Side-chain substitutions in a minibinder against a head-tail connector protein

Our target is a head-tail connector protein from Anaerotignum, or possibly one domain of it.

Here is its sequence: MKVSEITVKDCLEYCRAEADAETERFLQNALAAAKSYIKSRNAIDDAYMDDHEDLSIVVYILVADMYDNRSMTVTNGKENPTATTILKLHDKNFL

And here is the starting minibinder: SEEKLKRIIKEFQETFEEFEREWEEIKKIEDESIARIGRRILFTAMANLILDILAVAIKAGSPPPLEELGKKLMRLTEEVIEYDKRKSS

Every structure and binding outcome that follows comes from computation, and none has been measured.

We begin in the binder's second helix, changing Ile41 to Arg. This is predicted to stabilize the complex greatly. The isoleucine rests against the target's Leu87 and Phe94, whereas the arginine has no lasting partner. The binder settles into a new position, where its Phe43 meets target Ile61 and its Asn48 hydrogen-bonds to the target's own Arg41. Meanwhile, binder Arg40 gives up its packing against target Asp68 and its hydrogen bond to target Asn69. The benefit may therefore come from the new arrangement as a whole. We carry this variant forward as the parent sequence, the best design so far, on which the next substitution is made and judged.

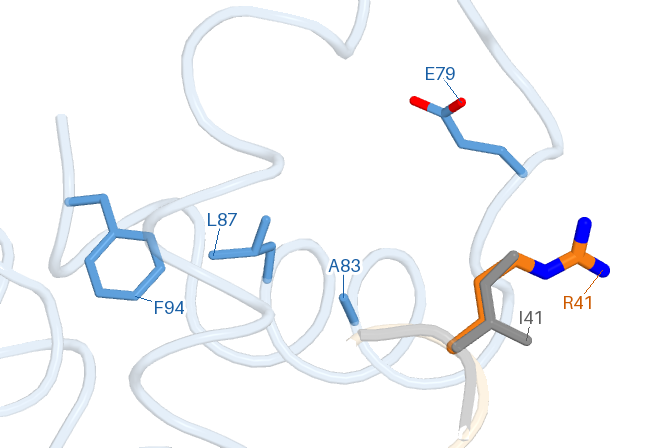
Binder Ile41 (old side chain, gray) to Arg (new side chain, orange), with target Glu79, Ala83, Leu87 and Phe94 in blue. In every panel, a dashed line is a polar contact in that particular model; the text follows the consensus of the predictions, so the two can differ.

Round two takes Leu51 to Gly in the same helix, and the predicted result is a large destabilization. The leucine nestles among target Tyr37, Ile38, Arg41, Asn42 and Val58, with a backbone hydrogen bond to Asn42. With glycine, the binder cannot be placed reliably. Removing the side chain probably empties a largely hydrophobic pocket, and glycine may also loosen the helix.

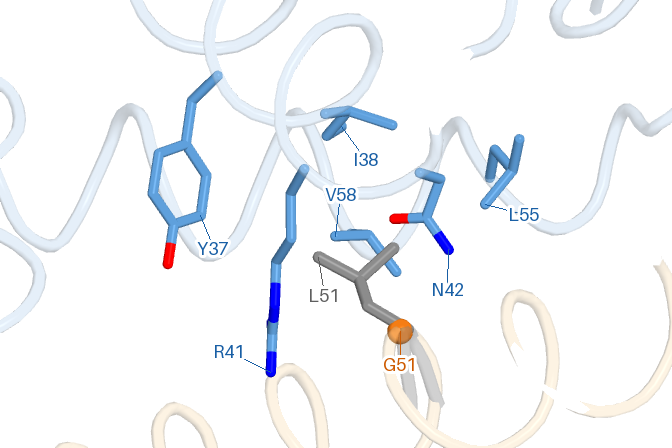
Leu51 to Gly, overlaid on the parent's pose, among target Tyr37, Ile38, Arg41, Asn42, Leu55 and Val58.

One helical turn back, we change Ala47 to Asn, which is also predicted to destabilize the complex severely. The alanine's methyl group lies against target Ile61, and the asparagine variant yields no trustworthy binding geometry. A likely reading is that this snug, nonpolar spot has neither room nor hydrogen-bonding partners for an amide.

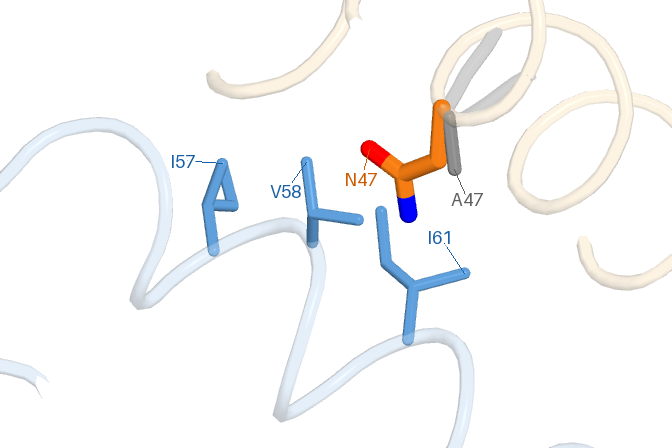
Ala47 to Asn, overlaid on the parent's pose, beside target Ile57, Val58 and Ile61.

Next comes Asp52 to Glu, still in the second helix. The modelled complex is strongly destabilized. Both acids form a salt bridge with target Arg41, so the contacts alone don't explain the loss. Perhaps the extra methylene makes that bridge more costly to hold in place. Keeping the charge is evidently not enough.

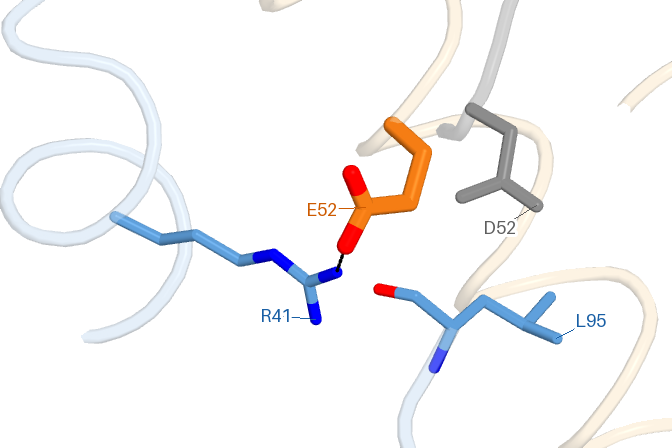
Asp52 to Glu, with target Arg41 and Leu95.

In round five, Ile58 to Thr, toward the end of that helix, is predicted to destabilize the complex. The isoleucine only grazes target Asn42, Ile44 and Tyr48. Threonine makes a hydrogen bond to that tyrosine, and the binder moves on the target. The new bond apparently fails to make up for the movement or the lost nonpolar surface.

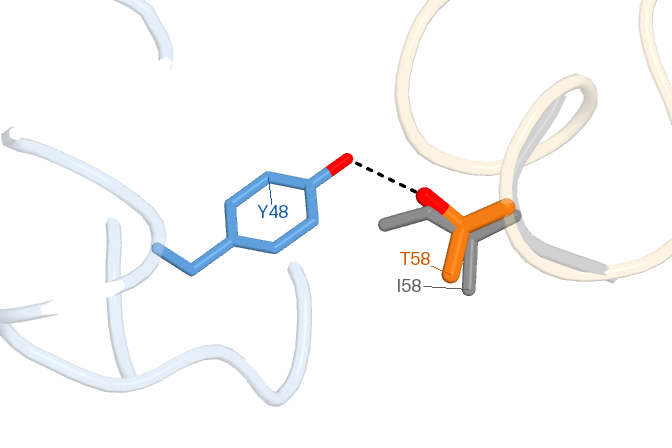
Ile58 to Thr beside target Tyr48, with the parent binder superimposed on the new pose.

Now we change Ala55 to Met, one turn earlier, and predicted stability is essentially unchanged. Where alanine just brushes target Asn42, methionine packs against it, but the hydrogen bond from binder Asn48 to target Arg41 disappears. The gain and the loss may cancel. The parent sequence keeps its alanine.

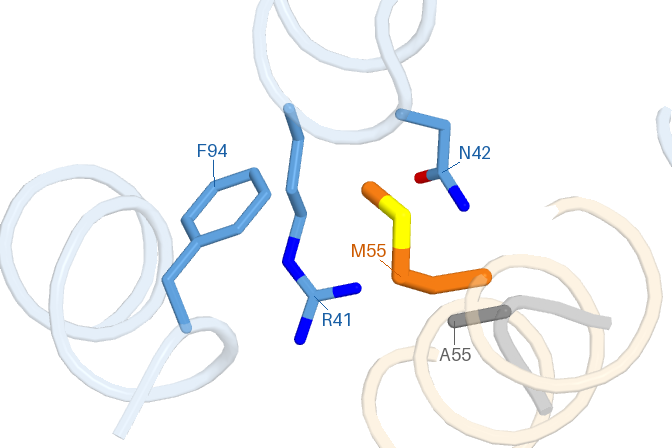
Ala55 to Met, with target Arg41, Asn42 and Phe94.

Round seven, Asn48 to Phe in the middle of the second helix, is predicted neither to stabilize nor to destabilize the complex appreciably. Asparagine lies against target Arg41 and hydrogen-bonds to it, including through the backbone. Phenylalanine instead reaches target Tyr37, Leu62 and Leu89. This looks like an even trade of polar for hydrophobic contacts, and we stay with asparagine.

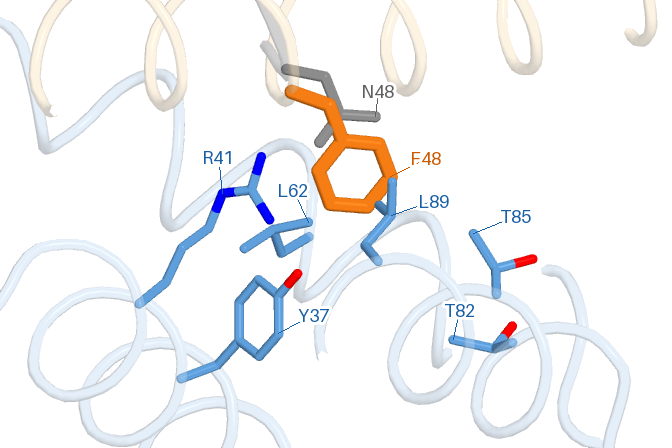
Asn48 to Phe, with target Tyr37, Arg41, Leu62, Thr82, Thr85 and Leu89.

Further along the helix, Leu54 to Ile destabilizes the computed complex. Leucine touches target Asn42, Tyr48 and Leu55. Isoleucine keeps the latter two but loses Asn42, and binder Asn48 loses its hydrogen bond to target Arg41. These side chains are isomers, so shape is the likely cause: isoleucine branches closer to the backbone and fills the space differently.

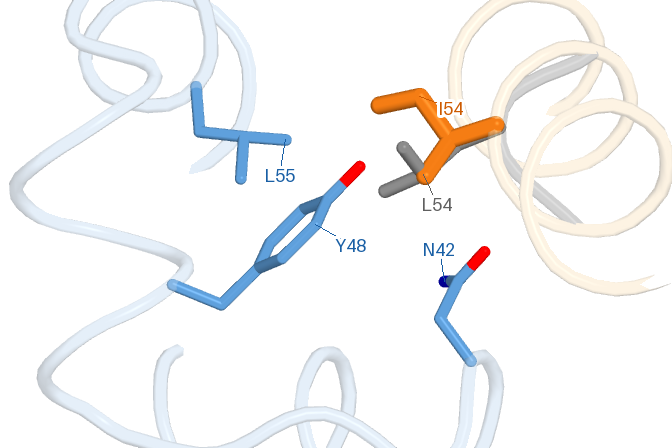
Leu54 to Ile near target Asn42, Tyr48 and Leu55, with the parent binder superimposed on the new pose.

In round nine we change Leu51 to Trp, and the prediction is a sharp destabilization. The leucine's fit against target Tyr37, Ile38 and their neighbors gives way to a complex with no dependable arrangement. Tryptophan is hydrophobic, but its rigid double ring is probably too big. Together with the glycine result, this suggests a pocket that selects for size.

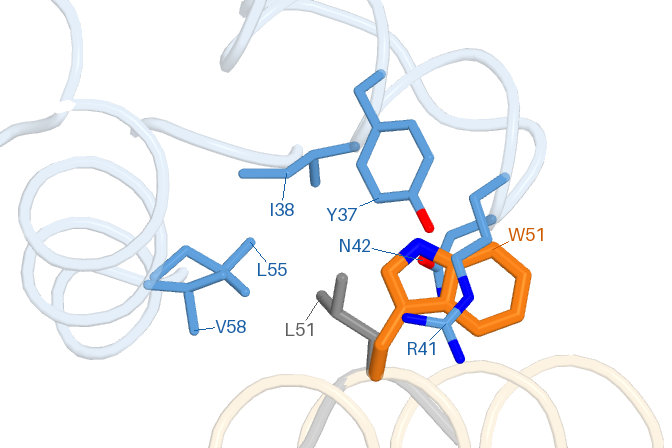
Leu51 to Trp, overlaid on the parent's pose, among target Tyr37, Ile38, Arg41, Asn42, Leu55 and Val58.

We move to the binder's third helix for Glu78 to Arg, which is predicted to stabilize the complex. The glutamate makes only glancing contact with target Ile57. Arginine packs against that isoleucine and forms a salt bridge with target Asp54. Both parts of arginine seem useful here, the hydrocarbon stem for the nonpolar neighbor and the positive tip for the acid. Arg78 joins Arg41 in the parent sequence.

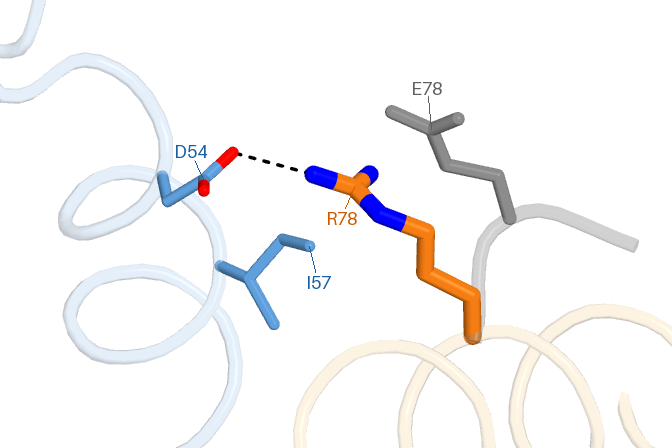
Glu78 to Arg, with target Asp54 and Ile57.

Back in the second helix, round eleven changes Leu51 to Asp. The complex is predicted to be heavily destabilized. Once again the binder has no convincing placement. Aspartate would have to shed water to occupy leucine's place beside target Ile38 and Val58, and nearby target Arg41 apparently cannot repay that cost. So a tiny, a bulky and a charged replacement all fall well short of leucine.

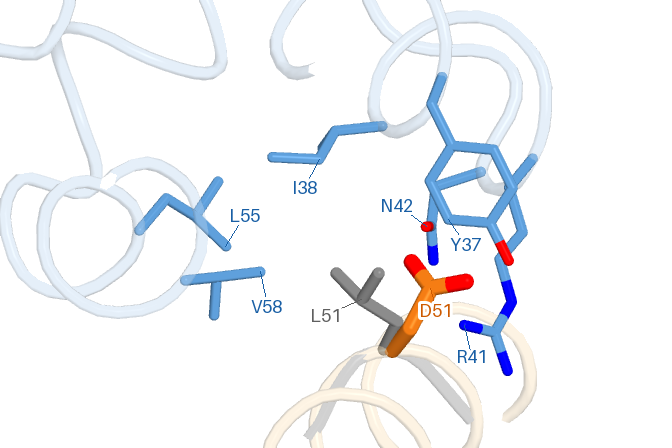
Leu51 to Asp, overlaid on the parent's pose, among target Tyr37, Ile38, Arg41, Asn42, Leu55 and Val58.

Then we take the binder's Arg41 to Leu, which greatly destabilizes the modelled complex. Neither side chain holds a persistent contact with the target, yet binder Asn48 loses its hydrogen bond to target Arg41. Recall that isoleucine also fares poorly here. A hydrophobic residue at this position may encourage a less favorable fit, although direct contacts don't show how.

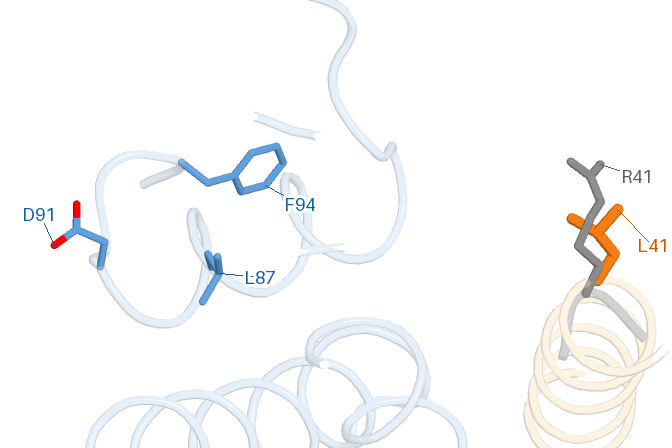
Binder Arg41 to Leu, with target Leu87, Asp91 and Phe94.

Round thirteen changes Arg78 to Asp in the third helix, and a large destabilization is predicted. The salt bridge to target Asp54 is gone, and the short aspartate scarcely reaches target Ile57. Binder Thr77 and Ile81 now pack against that isoleucine without rescuing the result. Both acids tried here trail arginine, plausibly because they put a negative charge near the target's aspartate.

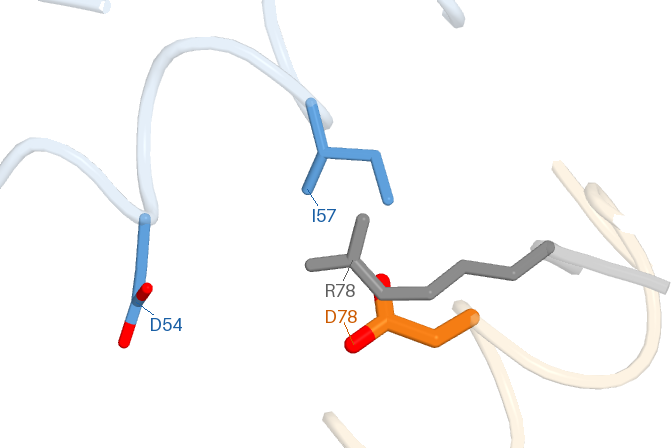
Arg78 to Asp, with target Asp54 and Ile57.

With Asp52 to Gly in the second helix, the computed complex is again strongly destabilized. The salt bridge to target Arg41 dwindles to a faint touch, and the binder changes position. Since glutamate also does badly, this site seems to need both the negative charge and aspartate's particular reach.

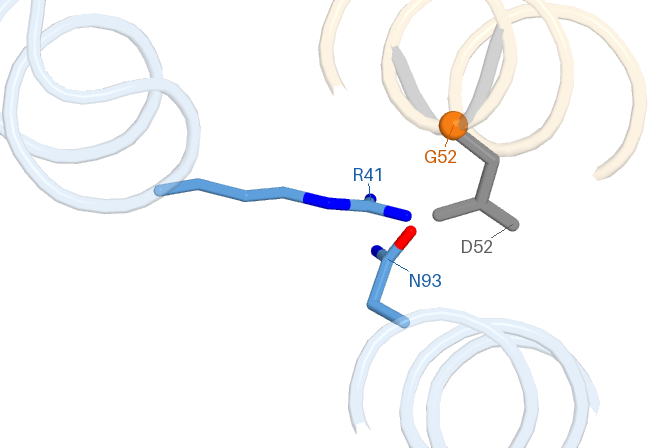
Asp52 to Gly near target Arg41 and Asn93, with the parent binder superimposed on the new pose.

In round fifteen we change the binder's Arg41 to Gln, leaving predicted stability about the same. Glutamine, like arginine, has no regular partner on the target. That helps us interpret the position: these two polar residues perform alike, while isoleucine and leucine do far worse. Polarity, more than positive charge, appears to be what counts. Arginine remains in the parent sequence.

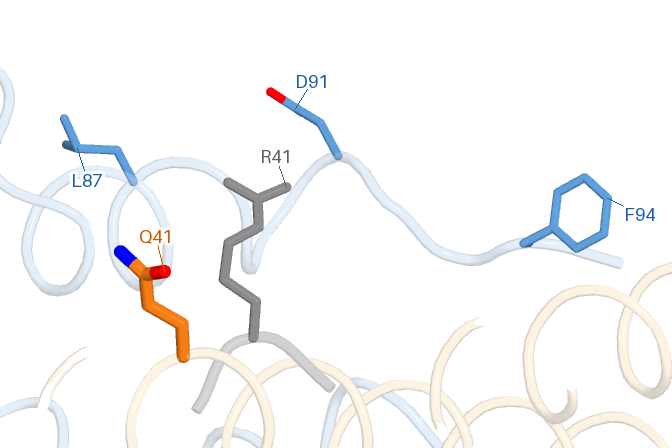
Binder Arg41 to Gln, with target Leu87, Asp91 and Phe94.

Next door, Leu42 to Ala is predicted to destabilize the complex. Neither residue consistently touches the target, so there is no direct contact to explain it, but the binder does sit differently. The leucine may help support the binder's own structure and thus the presentation of its second helix.

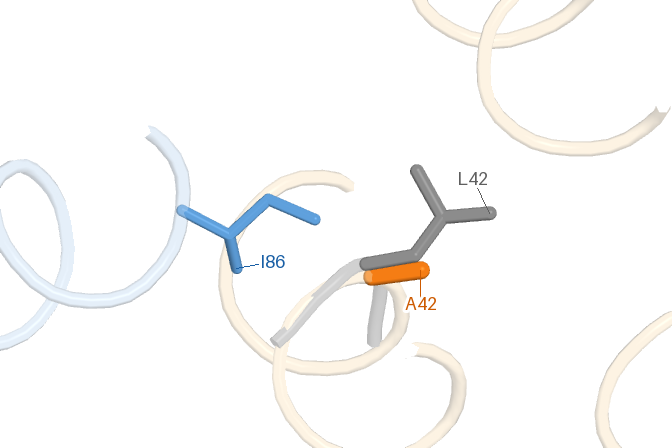
Leu42 to Ala near target Ile86, with the parent binder superimposed on the new pose.

Round seventeen takes the adjacent Phe43 to Leu, and the prediction is that it stabilizes the complex. Both side chains lean on target Ile61, and the binder adjusts its position. With the partner unchanged, the reason is uncertain, but the smaller aliphatic group may let the helix seat more comfortably than the ring does. We keep this substitution.

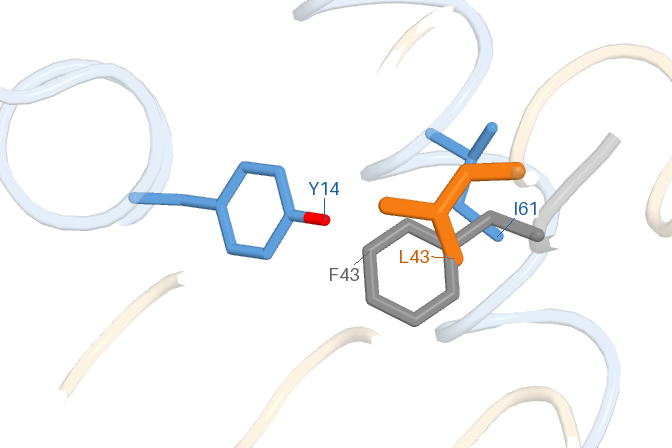
Phe43 to Leu, with target Tyr14 and Ile61.

That brings us to the best design of the series, which combines Ile41 to Arg, Phe43 to Leu and Glu78 to Arg. Together they are predicted to stabilize the complex greatly relative to the start, and the interface is modelled with confidence.

Here is that design: SEEKLKRIIKEFQETFEEFEREWEEIKKIEDESIARIGRRRLLTAMANLILDILAVAIKAGSPPPLEELGKKLMRLTREVIEYDKRKSS

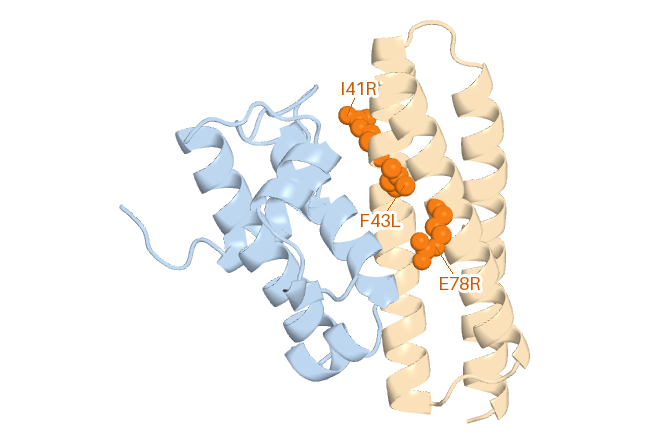
The whole final complex, with the target in pale blue, the binder in pale orange and the side chains that differ from the start as orange spheres.

So what does this target want from a binder? The predictions favor a second helix with closely fitted nonpolar side chains. Leu51 belongs in the pocket around target Tyr37, Ile38 and Val58. Binder Leu43 and the small Ala47 cover target Ile61, while binder Leu54 and Ile58 meet target Tyr48.

Around that core, they favor matched charges, with binder Asp52 facing target Arg41 and, from the third helix, Arg78 facing target Asp54. Binder Arg40 and Thr44 also engage target Asp68 and Asp65, respectively, though no round tests them. Away from direct contact, the binder does best with a polar residue at 41 and with leucine over alanine at 42. There is some freedom at 48 and 55, which accept phenylalanine and methionine, respectively.

Finally, the predictions argue against shrinking, enlarging or charging the binder's Leu51, putting polar groups at 47 or 58, placing a hydrophobic residue at 41, or using an acid at 78. Even conservative substitutions, such as glutamate at 52 or isoleucine at 54, are expected to destabilize the complex, so match length and shape as carefully as chemistry.